User: How does this 85-residue minibinder sit on its target, a TetR family transcriptional regulator C-terminal domain-containing protein from Bacillales?

Target: MPKIVDHEKRKKQIAEATWTIIVKKGIEGATVRAIAAEAGISLGSLRHYFSSQEELLLYAMDLVKERVSIRINRLLQSKDSPQQISIRILLELIPYDAESQTEMSVWFHFVMNSLPHAQKEEDGIREGIERIMTGLFEGGLLKKEVDVNLEIERLYALVDGLALHAMLHPKRLSKEKIKKVIVHHMNTLFHQPVEEANI

Starting design: SRERLEQARSFLRKVKRKVPELSDSRRPRFLMFAIWELVQSGDSSDPEWRAVYREFADFLEELARTSDNPAAYLHQKAILDGVMS

The predicted pose of the binder on its target:
Amino acid sequence: MPKIVDHEKRKKQIAEATWTIIVKKGIEGATVRAIAAEAGISLGSLRHYFSSQEELLLYAMDLVKERVSIRINRLLQSKDSPQQISIRILLELIPYDAESQTEMSVWFHFVMNSLPHAQKEEDGIREGIERIMTGLFEGGLLKKEVDVNLEIERLYALVDGLALHAMLHPKRLSKEKIKKVIVHHMNTLFHQPVEEANI
Amino acid sequence: SRERLEQARSFLRKVKRKVPELSDSRRPRFLMFAIWELVQSGDSSDPEWRAVYREFADFLEELARTSDNPAAYLHQKAILDGVMS
């Protein structure tokens, strides 16, 4: 059993090195030799875990999807209110820290190069926002005068704008300021506002 | 440098070719990262870099003009306009 646990831990370490190379050098630079050097292992050791560059790249993207999914599922299983959960999921769509920026940069490079695992519609940010807003509407949690279809588009534009500014101006637009903006925006829509301190 | 600028022009052509392949729901987030990549690698004080940014902004305006949902594209265009000013 210890060898099996060590094996998976090694694959994840190699995948993390793969993300670093993709962010720094793009997909073209993500050769098994470059990745082995980044991971601090021999090419032979890397080939023990992955038989090809393609296998490694697909594993690295699947690991990104898995990490994001685990975080989202944790939020959905929390005992917080639907309004609190919706705000926390919206915040997951904004790359305000190094981990989230890396994850979304890897996704971008996969999409740009037409690589598998990044071409499916279910990876869309707008789709996630639509699900959040529709759920809040069906749950009776939005003000009666809210035009849900209009507010889906407005929230989508806001989230994307915040995401871009977070990446371009990280010192000016901190995680806490992003949270304040999202909470403020959603409180204009909620029938019962939430306290920022509870997010 | 001249190499970075030529790479930026090639990058923008690749972005413009890729966007029609994407569904409407995926285009704004893809374009957001494309903007970030180009701005991070560039130099808004250089007239040739500003020309690349203007080309990108014009592309976003065209997408907005033909979209049922122009808000995201116009927002992104405004960000590029700000980088150029």
């Amino acid at each position: 059993m210890p060898k099996i646990v060590d094996h998976e831990k090694r694959k994840k370490q190699i995948a993390e090195a793969t993300w670093t190379i993709i962010v720094k050098k793009g997909i073209e630079g993500a050769t098994v030799r470059a990745i082995a050097a980044e991971a601090g292992i021999s090419l032979g050791s890397l080939r023990h875990y992955f038989s090809s560059q393609e296998e490694l790249l697909l594993y690295a993207m699947d690991l990104v999807k898995e990490r994001v999914s685990i975080r989202i599922n944790r939020l959905l299983q929390s005992k917080d209110s639907p309004q609190q959960i919706s705000i926390r999921i919206l915040l997951e769509l904004i790359p305000y820290d190094a981990e989230s920026q890396t994850e979304m940069s890897v996704w971008f490079h996969f999409v740009m190069n037409s690589l598998p695992h990044a071409q499916k519609e279910e990876d869309g940010i707008r789709e996630g926002i639509e699900r959040i807003m529709t759920g809040l509407f069906e749950g009776g949690l939005l003000k009666k005068e809210v035009d849900v279809n209009l507010e889906i588009e407005r929230l989508y534009a806001l989230v994307d704008g915040l995401a871009l500014h977070a990446m371009l101006h990280p010192k000016r637009l901190s995680k806490e300021k992003i949270k304040k903006v999202i909470v403020h925006h959603m409180n204009t829509l909620f029938h019962q506002p939430v306290e920022e301190a509870n997010i | 440098s001249r190499e970075r600028l030529e790479q930026a022009r090639s990058f923008l052509r690749k972005v413009k070719r890729k966007v029609p392949e994407l569904s409407d729901s995926r285009r704004p987030r893809f374009l957001m990262f494309a903007i970030w990549e180009l701005v991070q690698s560039g130099d808004s004080s250089d007239p040739e870099w500003r020309a690349v940014y203007r080309e990108f902004a014009d592309f976003l305006e065209e997408l907005a003009r033909t979209s049922d949902n122009p808000a995201a594209y116009l927002h992104q265009k405004a960000i590029l306009d700000g980088v150029m000013s």

Reply: All structures and binding changes here come from predictions for each variant, not from measurements. The binder's second helix supplies most of the interface. Its F30, F33 and A34 gather around target F108, while its M32 and W36 cover a patch formed by target A163, L164, M167 and L168. Binder R29 makes a salt bridge with target D160. From the first helix, F11, K14 and V15 lie against target M112, and from the fourth, I79 meets target L164. Each design builds on the best one so far, the template.

User: What happens with R to Q at position 26 and I to L at position 35?

Reply: Predicted affinity increases, and this becomes the template. Both sites are in the second helix. Position 26 moves its hydrogen bond from the backbone of target A118 to that of E122. L35 reaches target L168, where isoleucine had no stable contact, and binder I79 joins it there. Leucine's shape may suit this hydrophobic patch, but neither mutation is tested alone.

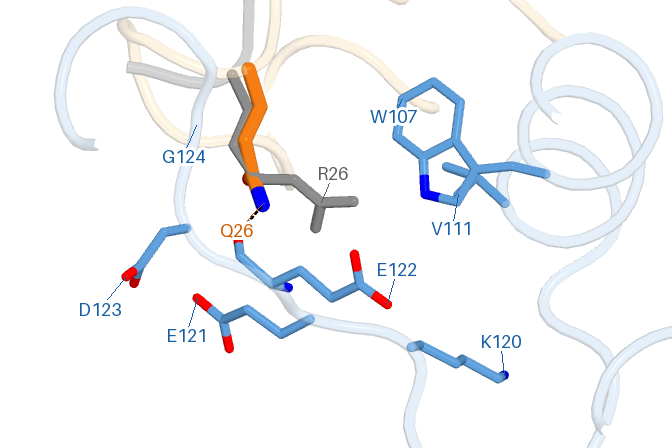
R to Q at position 26, with the old side chain gray, the new one orange and target residues, including K120 and E122, blue. Each close-up shows one of several predicted models, with close polar atoms joined by dashes; some don't hold up in repeat predictions, and the text doesn't count them.

User: And K to Y at position 18 with E to T at position 37?

Reply: The pair is expected to reduce affinity sharply. In the template, K18 in the first helix hydrogen bonds to target S114 and the V111 backbone, and binder E37 bonds to target H109. Disturbing these bonds may matter, but the variant has no reliable placement to show it.

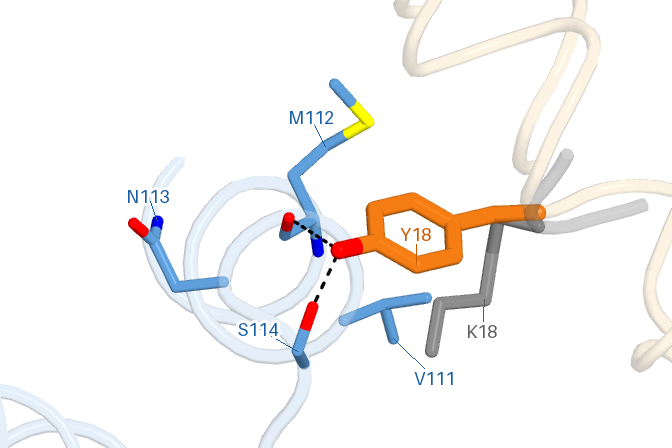
K to Y at position 18, beside target V111, M112 and S114.

User: What about W to M at position 36 and E to W at position 37?

Reply: This is predicted to weaken binding. M36 still touches target M167 but lacks tryptophan's hydrogen bond to its backbone. W37 rests against target H109 without glutamate's hydrogen bond. Nonpolar contact may not repay those losses.

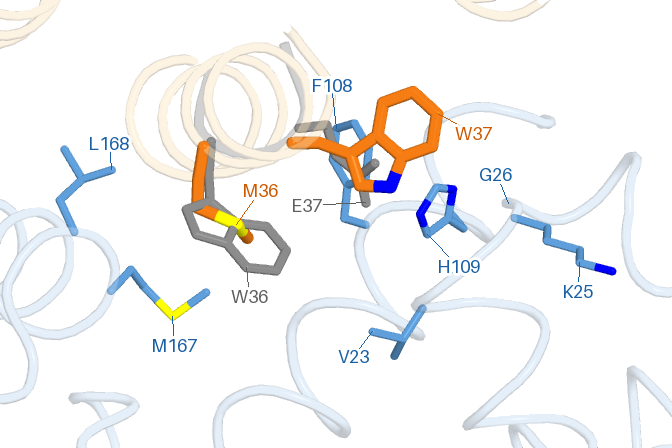
W to M at position 36 and E to W at position 37, with target F108, H109 and M167.

User: How about K to E at position 18, P to I at position 28 and F to L at position 30?

Reply: Predicted affinity decreases. The binder shifts, and E18 meets target L115 and P116 in place of lysine's hydrogen-bond partners. L30 keeps target F108 and M112 but trades V111 for L115, and I28 loses proline's faint contact with target Y156 and D160. With the whole pose moving, no single cause stands out.

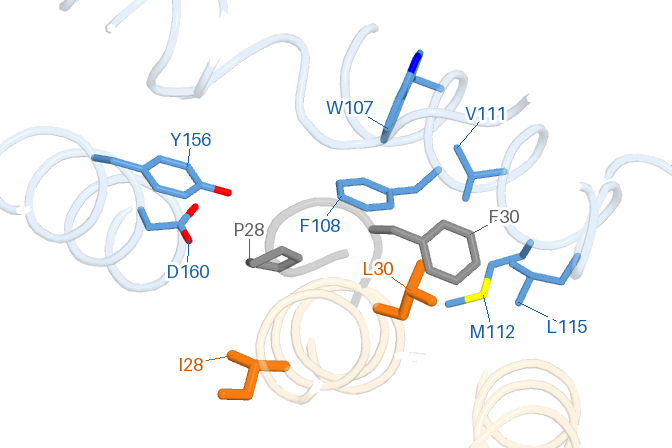
F to L at position 30 and P to I at position 28, with target F108, M112, Y156 and D160.

User: What comes of F to W at position 30, A to E at position 34 and E to N at position 37?

Reply: They are expected to hurt badly, and the binder cannot be placed with confidence. Template F30 and A34 both lie against target F108, so a larger ring and a new charge may fit poorly there. The hydrogen bond from binder E37 to target H109 is also at risk.

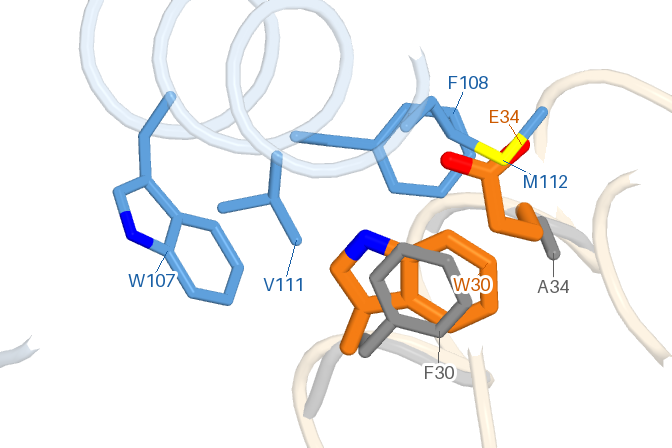
F to W at position 30 and A to E at position 34, overlaid on the template's pose near target F108 and M112.

User: And S to L at position 25, R to D at position 29 and A to R at position 72?

Reply: These are expected to reduce affinity. L25 gives up serine's hydrogen bond to target E127. D29 still meets target I125 but loses the salt bridge to D160 and the bond to the L93 backbone. Binder R72, in the fourth helix, pairs with target D160 instead, apparently without making up the difference.

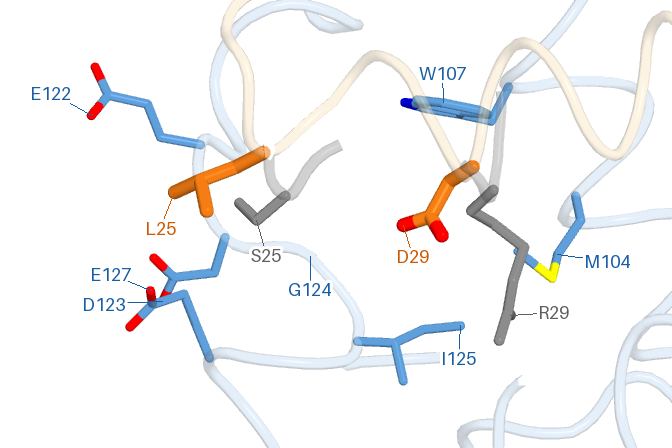
R to D at position 29 and S to L at position 25, near target I125 and E127.

User: What about F to K at position 33, L to K at position 35 and N to W at position 69?

Reply: Predicted affinity decreases steeply, with no dependable pose. Template F33 sits among target M104, S105, F108 and M167, and binder L35 touches target L168, so the lysines probably bring charge onto largely nonpolar surface. Binder N69, in a loop, has no lasting contact to lose.

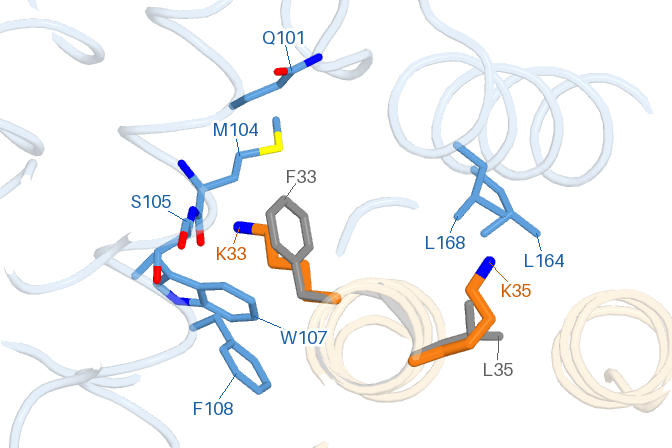
F to K at position 33 and L to K at position 35, overlaid on the template's pose near target F108 and L168.

User: What does L to Q at position 22 do?

Reply: Predicted affinity is about the same, and the template stays. Either side chain in this loop only grazes target V111. The model also drops the salt bridge between binder R29 and target D160, at no evident cost.

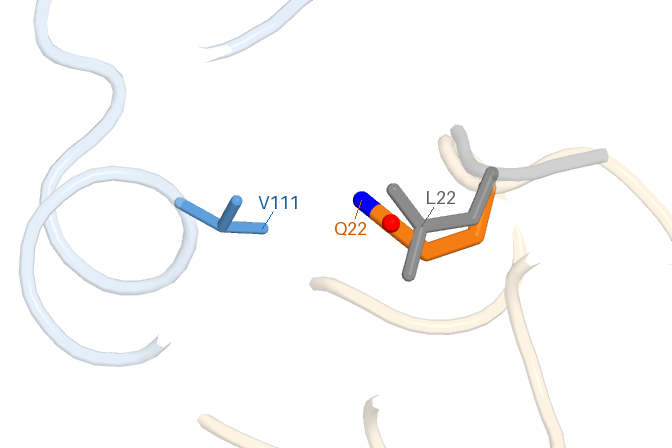
L to Q at position 22, beside target V111.

User: And I to V at position 79?

Reply: This is predicted to strengthen binding, so V79 is carried forward. The smaller side chain keeps the fourth helix in touch with target L168, and binder N69 gains a hydrogen bond to target E153. The helix may settle more comfortably, though the local contact does not explain the gain.

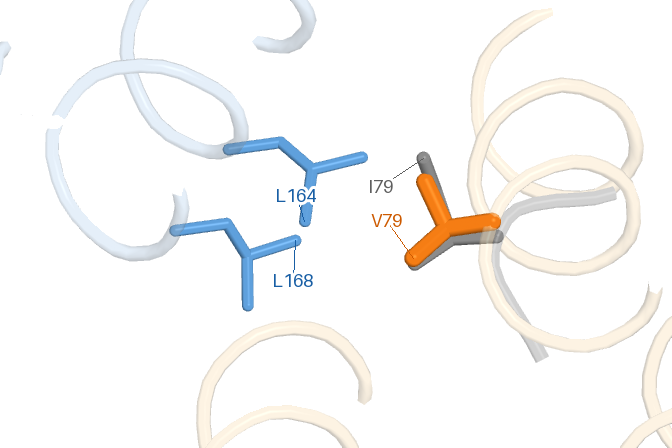
I to V at position 79, with target L164 and L168.

User: How do V to Y at position 15, K to Q at position 18 and E to K at position 37 fare?

Reply: They are expected to reduce affinity greatly. Y15 adds target F108 to its M112 contact, and K37 swaps the hydrogen bond to target H109 for a salt bridge with E28. However, binder F11 loses target F108 and binder K14 loses target E28, so the newcomers may merely displace existing partners. Q18 bonds to the target's M112 backbone instead of V111 and S114.

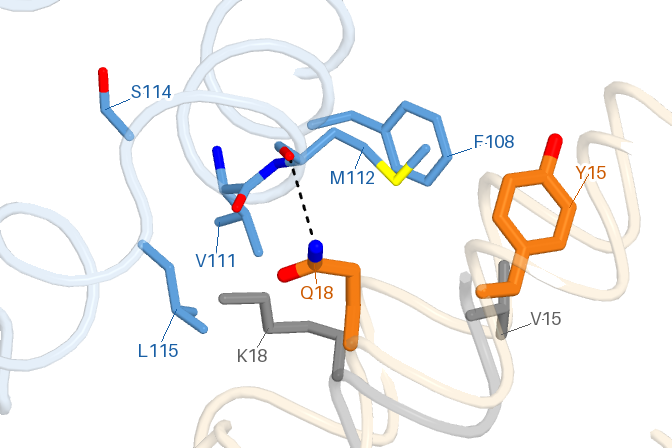
K to Q at position 18 and V to Y at position 15, with target F108, V111 and M112.

User: What about F to W at position 30 with E to R at position 37?

Reply: This is predicted to weaken binding severely, and no trustworthy pose emerges. Template F30 nestles among target W107, F108, V111 and M112, where tryptophan may be too bulky. The charge reversal beside target H109 could also be responsible.

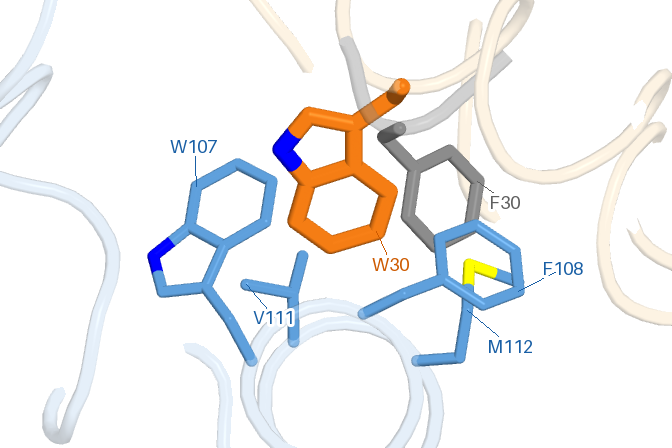
F to W at position 30, among target W107, F108, V111 and M112.

User: And Q to R at position 26, W to K at position 36 and D to E at position 81?

Reply: Together they are expected to enhance affinity, and all three enter the template. R26 hydrogen bonds to the target's K120 backbone, where glutamine only brushed W107 and E122. K36 touches target L168 as well as M167, plausibly through its long hydrocarbon stem. Position 81 makes no consistent contact either way. Arginine is the starting residue at 26, so improved designs include that swap in both directions, and its own effect is unclear.

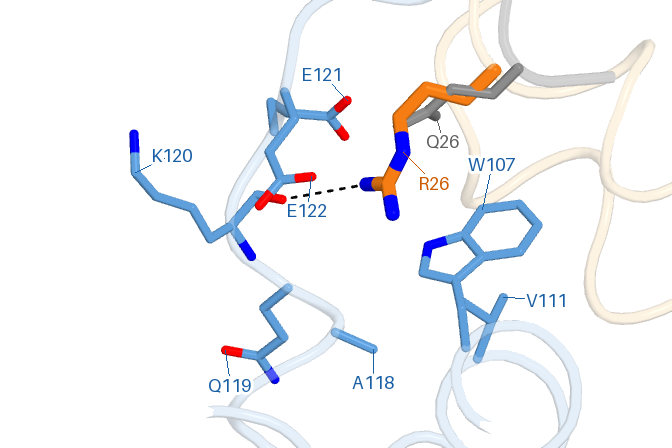
Q to R at position 26, near target W107, K120 and E122.

User: What follows from F to L at position 11, L to Y at position 22 and F to D at position 33?

Reply: Predicted affinity decreases greatly, and the binder's placement is uncertain. Template F11 covers target F108 and M112, and binder L22 meets target V111. Aspartate in the hydrophobic site of binder F33 is a plausible culprit, though the other mutations may contribute.

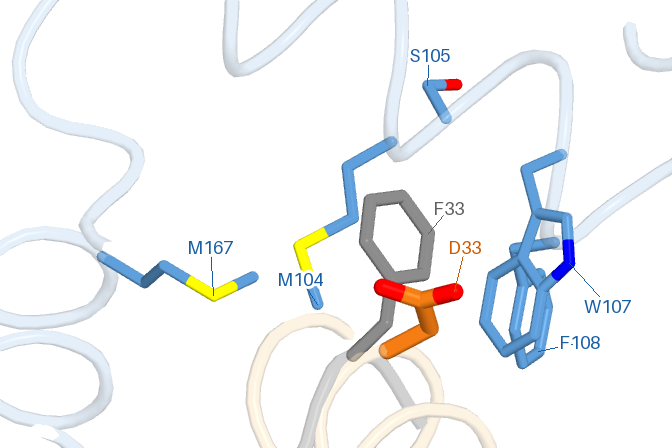
F to D at position 33, overlaid on the template's pose near target M104, F108 and M167.

User: How about K to Y at position 36 and Q to L at position 76?

Reply: The pair is expected to hurt substantially. Y36 retains target M167 and L168, and position 76 in the fourth helix still only skims target L164. Binder M32 loses target M167 amid other small rearrangements, but these hardly explain so large a drop.

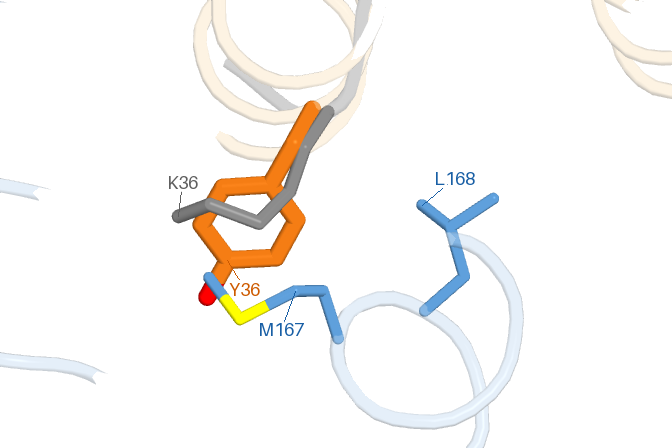
K to Y at position 36, beside target M167 and L168.

User: And R to N at position 26 with R to W at position 29?

Reply: This is predicted to weaken binding. N26 lies against target W107 and gives up the K120 backbone bond. W29 keeps target M104 and I125 but loses the L93 backbone bond and the D160 salt bridge, suggesting that bulk alone cannot replace arginine.

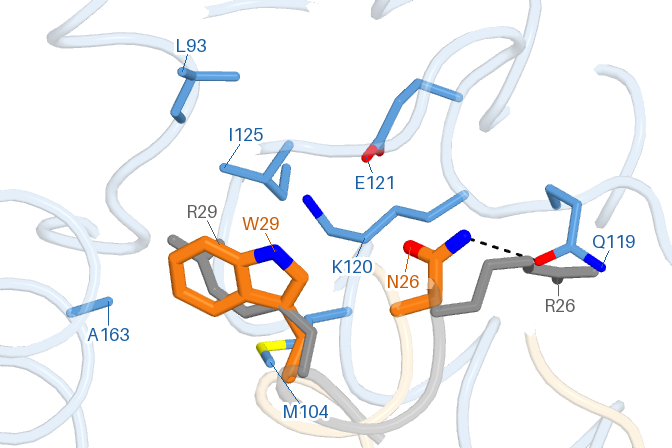
R to W at position 29 and R to N at position 26, with target L93, M104, K120 and I125.

User: What does L to F at position 35 do?

Reply: It is expected to reduce affinity sharply. Phenylalanine touches target L168 just as leucine does, so the contacts offer no explanation. The rigid ring may be too large for the site.

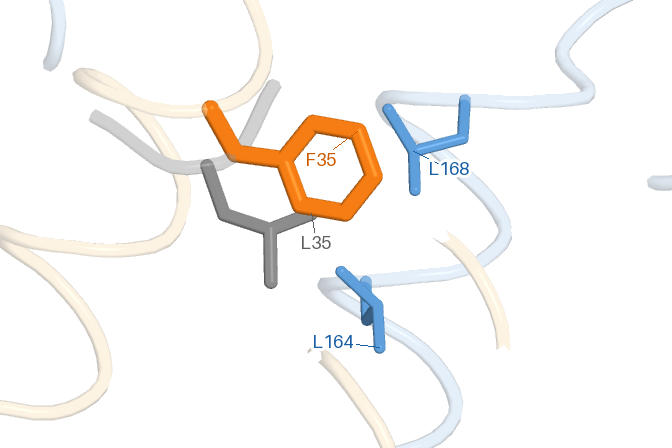
L to F at position 35, with target L164 and L168.

User: And F to I at position 30 with F to Q at position 33?

Reply: Predicted affinity is essentially unchanged, so the template stays. I30 loses target M112 but holds W107, F108 and V111, while Q33 loses target M104 but holds S105, F108 and M167. Uncharged replacements can apparently cover enough of this surface without aromatic rings.

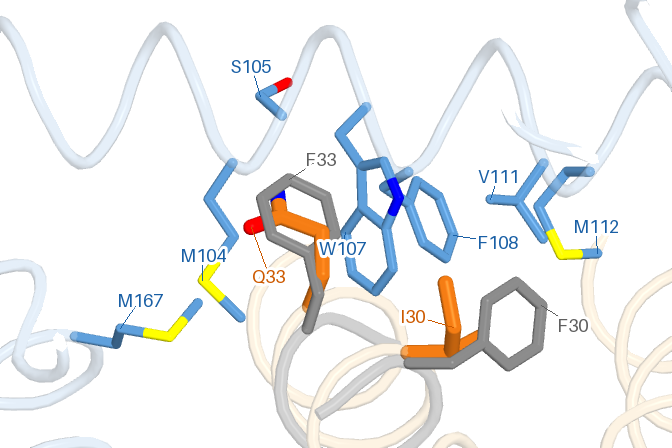
F to I at position 30 and F to Q at position 33, with target W107, F108 and M167.

User: Which design ranks highest overall?

Reply: It carries I to L at position 35, W to K at position 36, I to V at position 79 and D to E at position 81. Its predicted affinity is far above the start's, and its interface is modelled with confidence.

Best design: SRERLEQARSFLRKVKRKVPELSDSRRPRFLMFALKELVQSGDSSDPEWRAVYREFADFLEELARTSDNPAAYLHQKAVLEGVMS

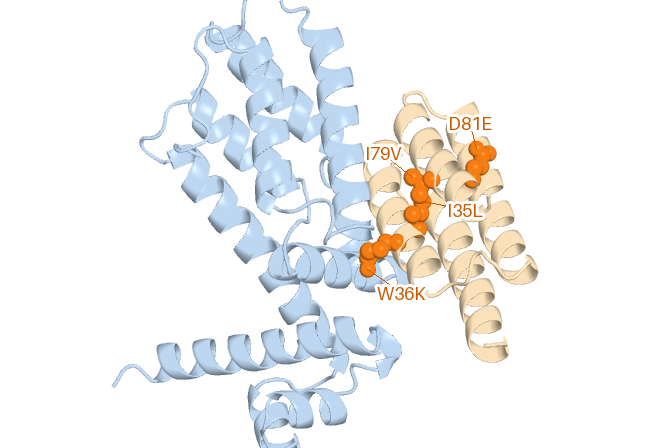
The whole complex, with the target pale blue, the binder pale orange and side chains that differ from the start as orange spheres.

User: What does this target want from a binder?

Reply: The predictions favor uncharged, mostly hydrophobic cover around target F108, V111 and M112, supplied by binder positions 11, 15, 30, 33 and 34. Phenylalanine suits 30 and 33, though isoleucine and glutamine together are tolerated. Around target L164, M167 and L168, they favor binder M32, L35 and K36, with valine preferred to isoleucine at 79. They also favor keeping the polar anchors: binder K18 at the target's V111 backbone, and binder R29 between target L93 and D160.

The clearest thing to avoid is phenylalanine at 35. Designs with tryptophan at 30, a charge at 33 or 34, tyrosine at 36, or replacements for binder K18, R29 or E37 also have lower predicted affinity, although each of those mutations comes with others that may share the blame.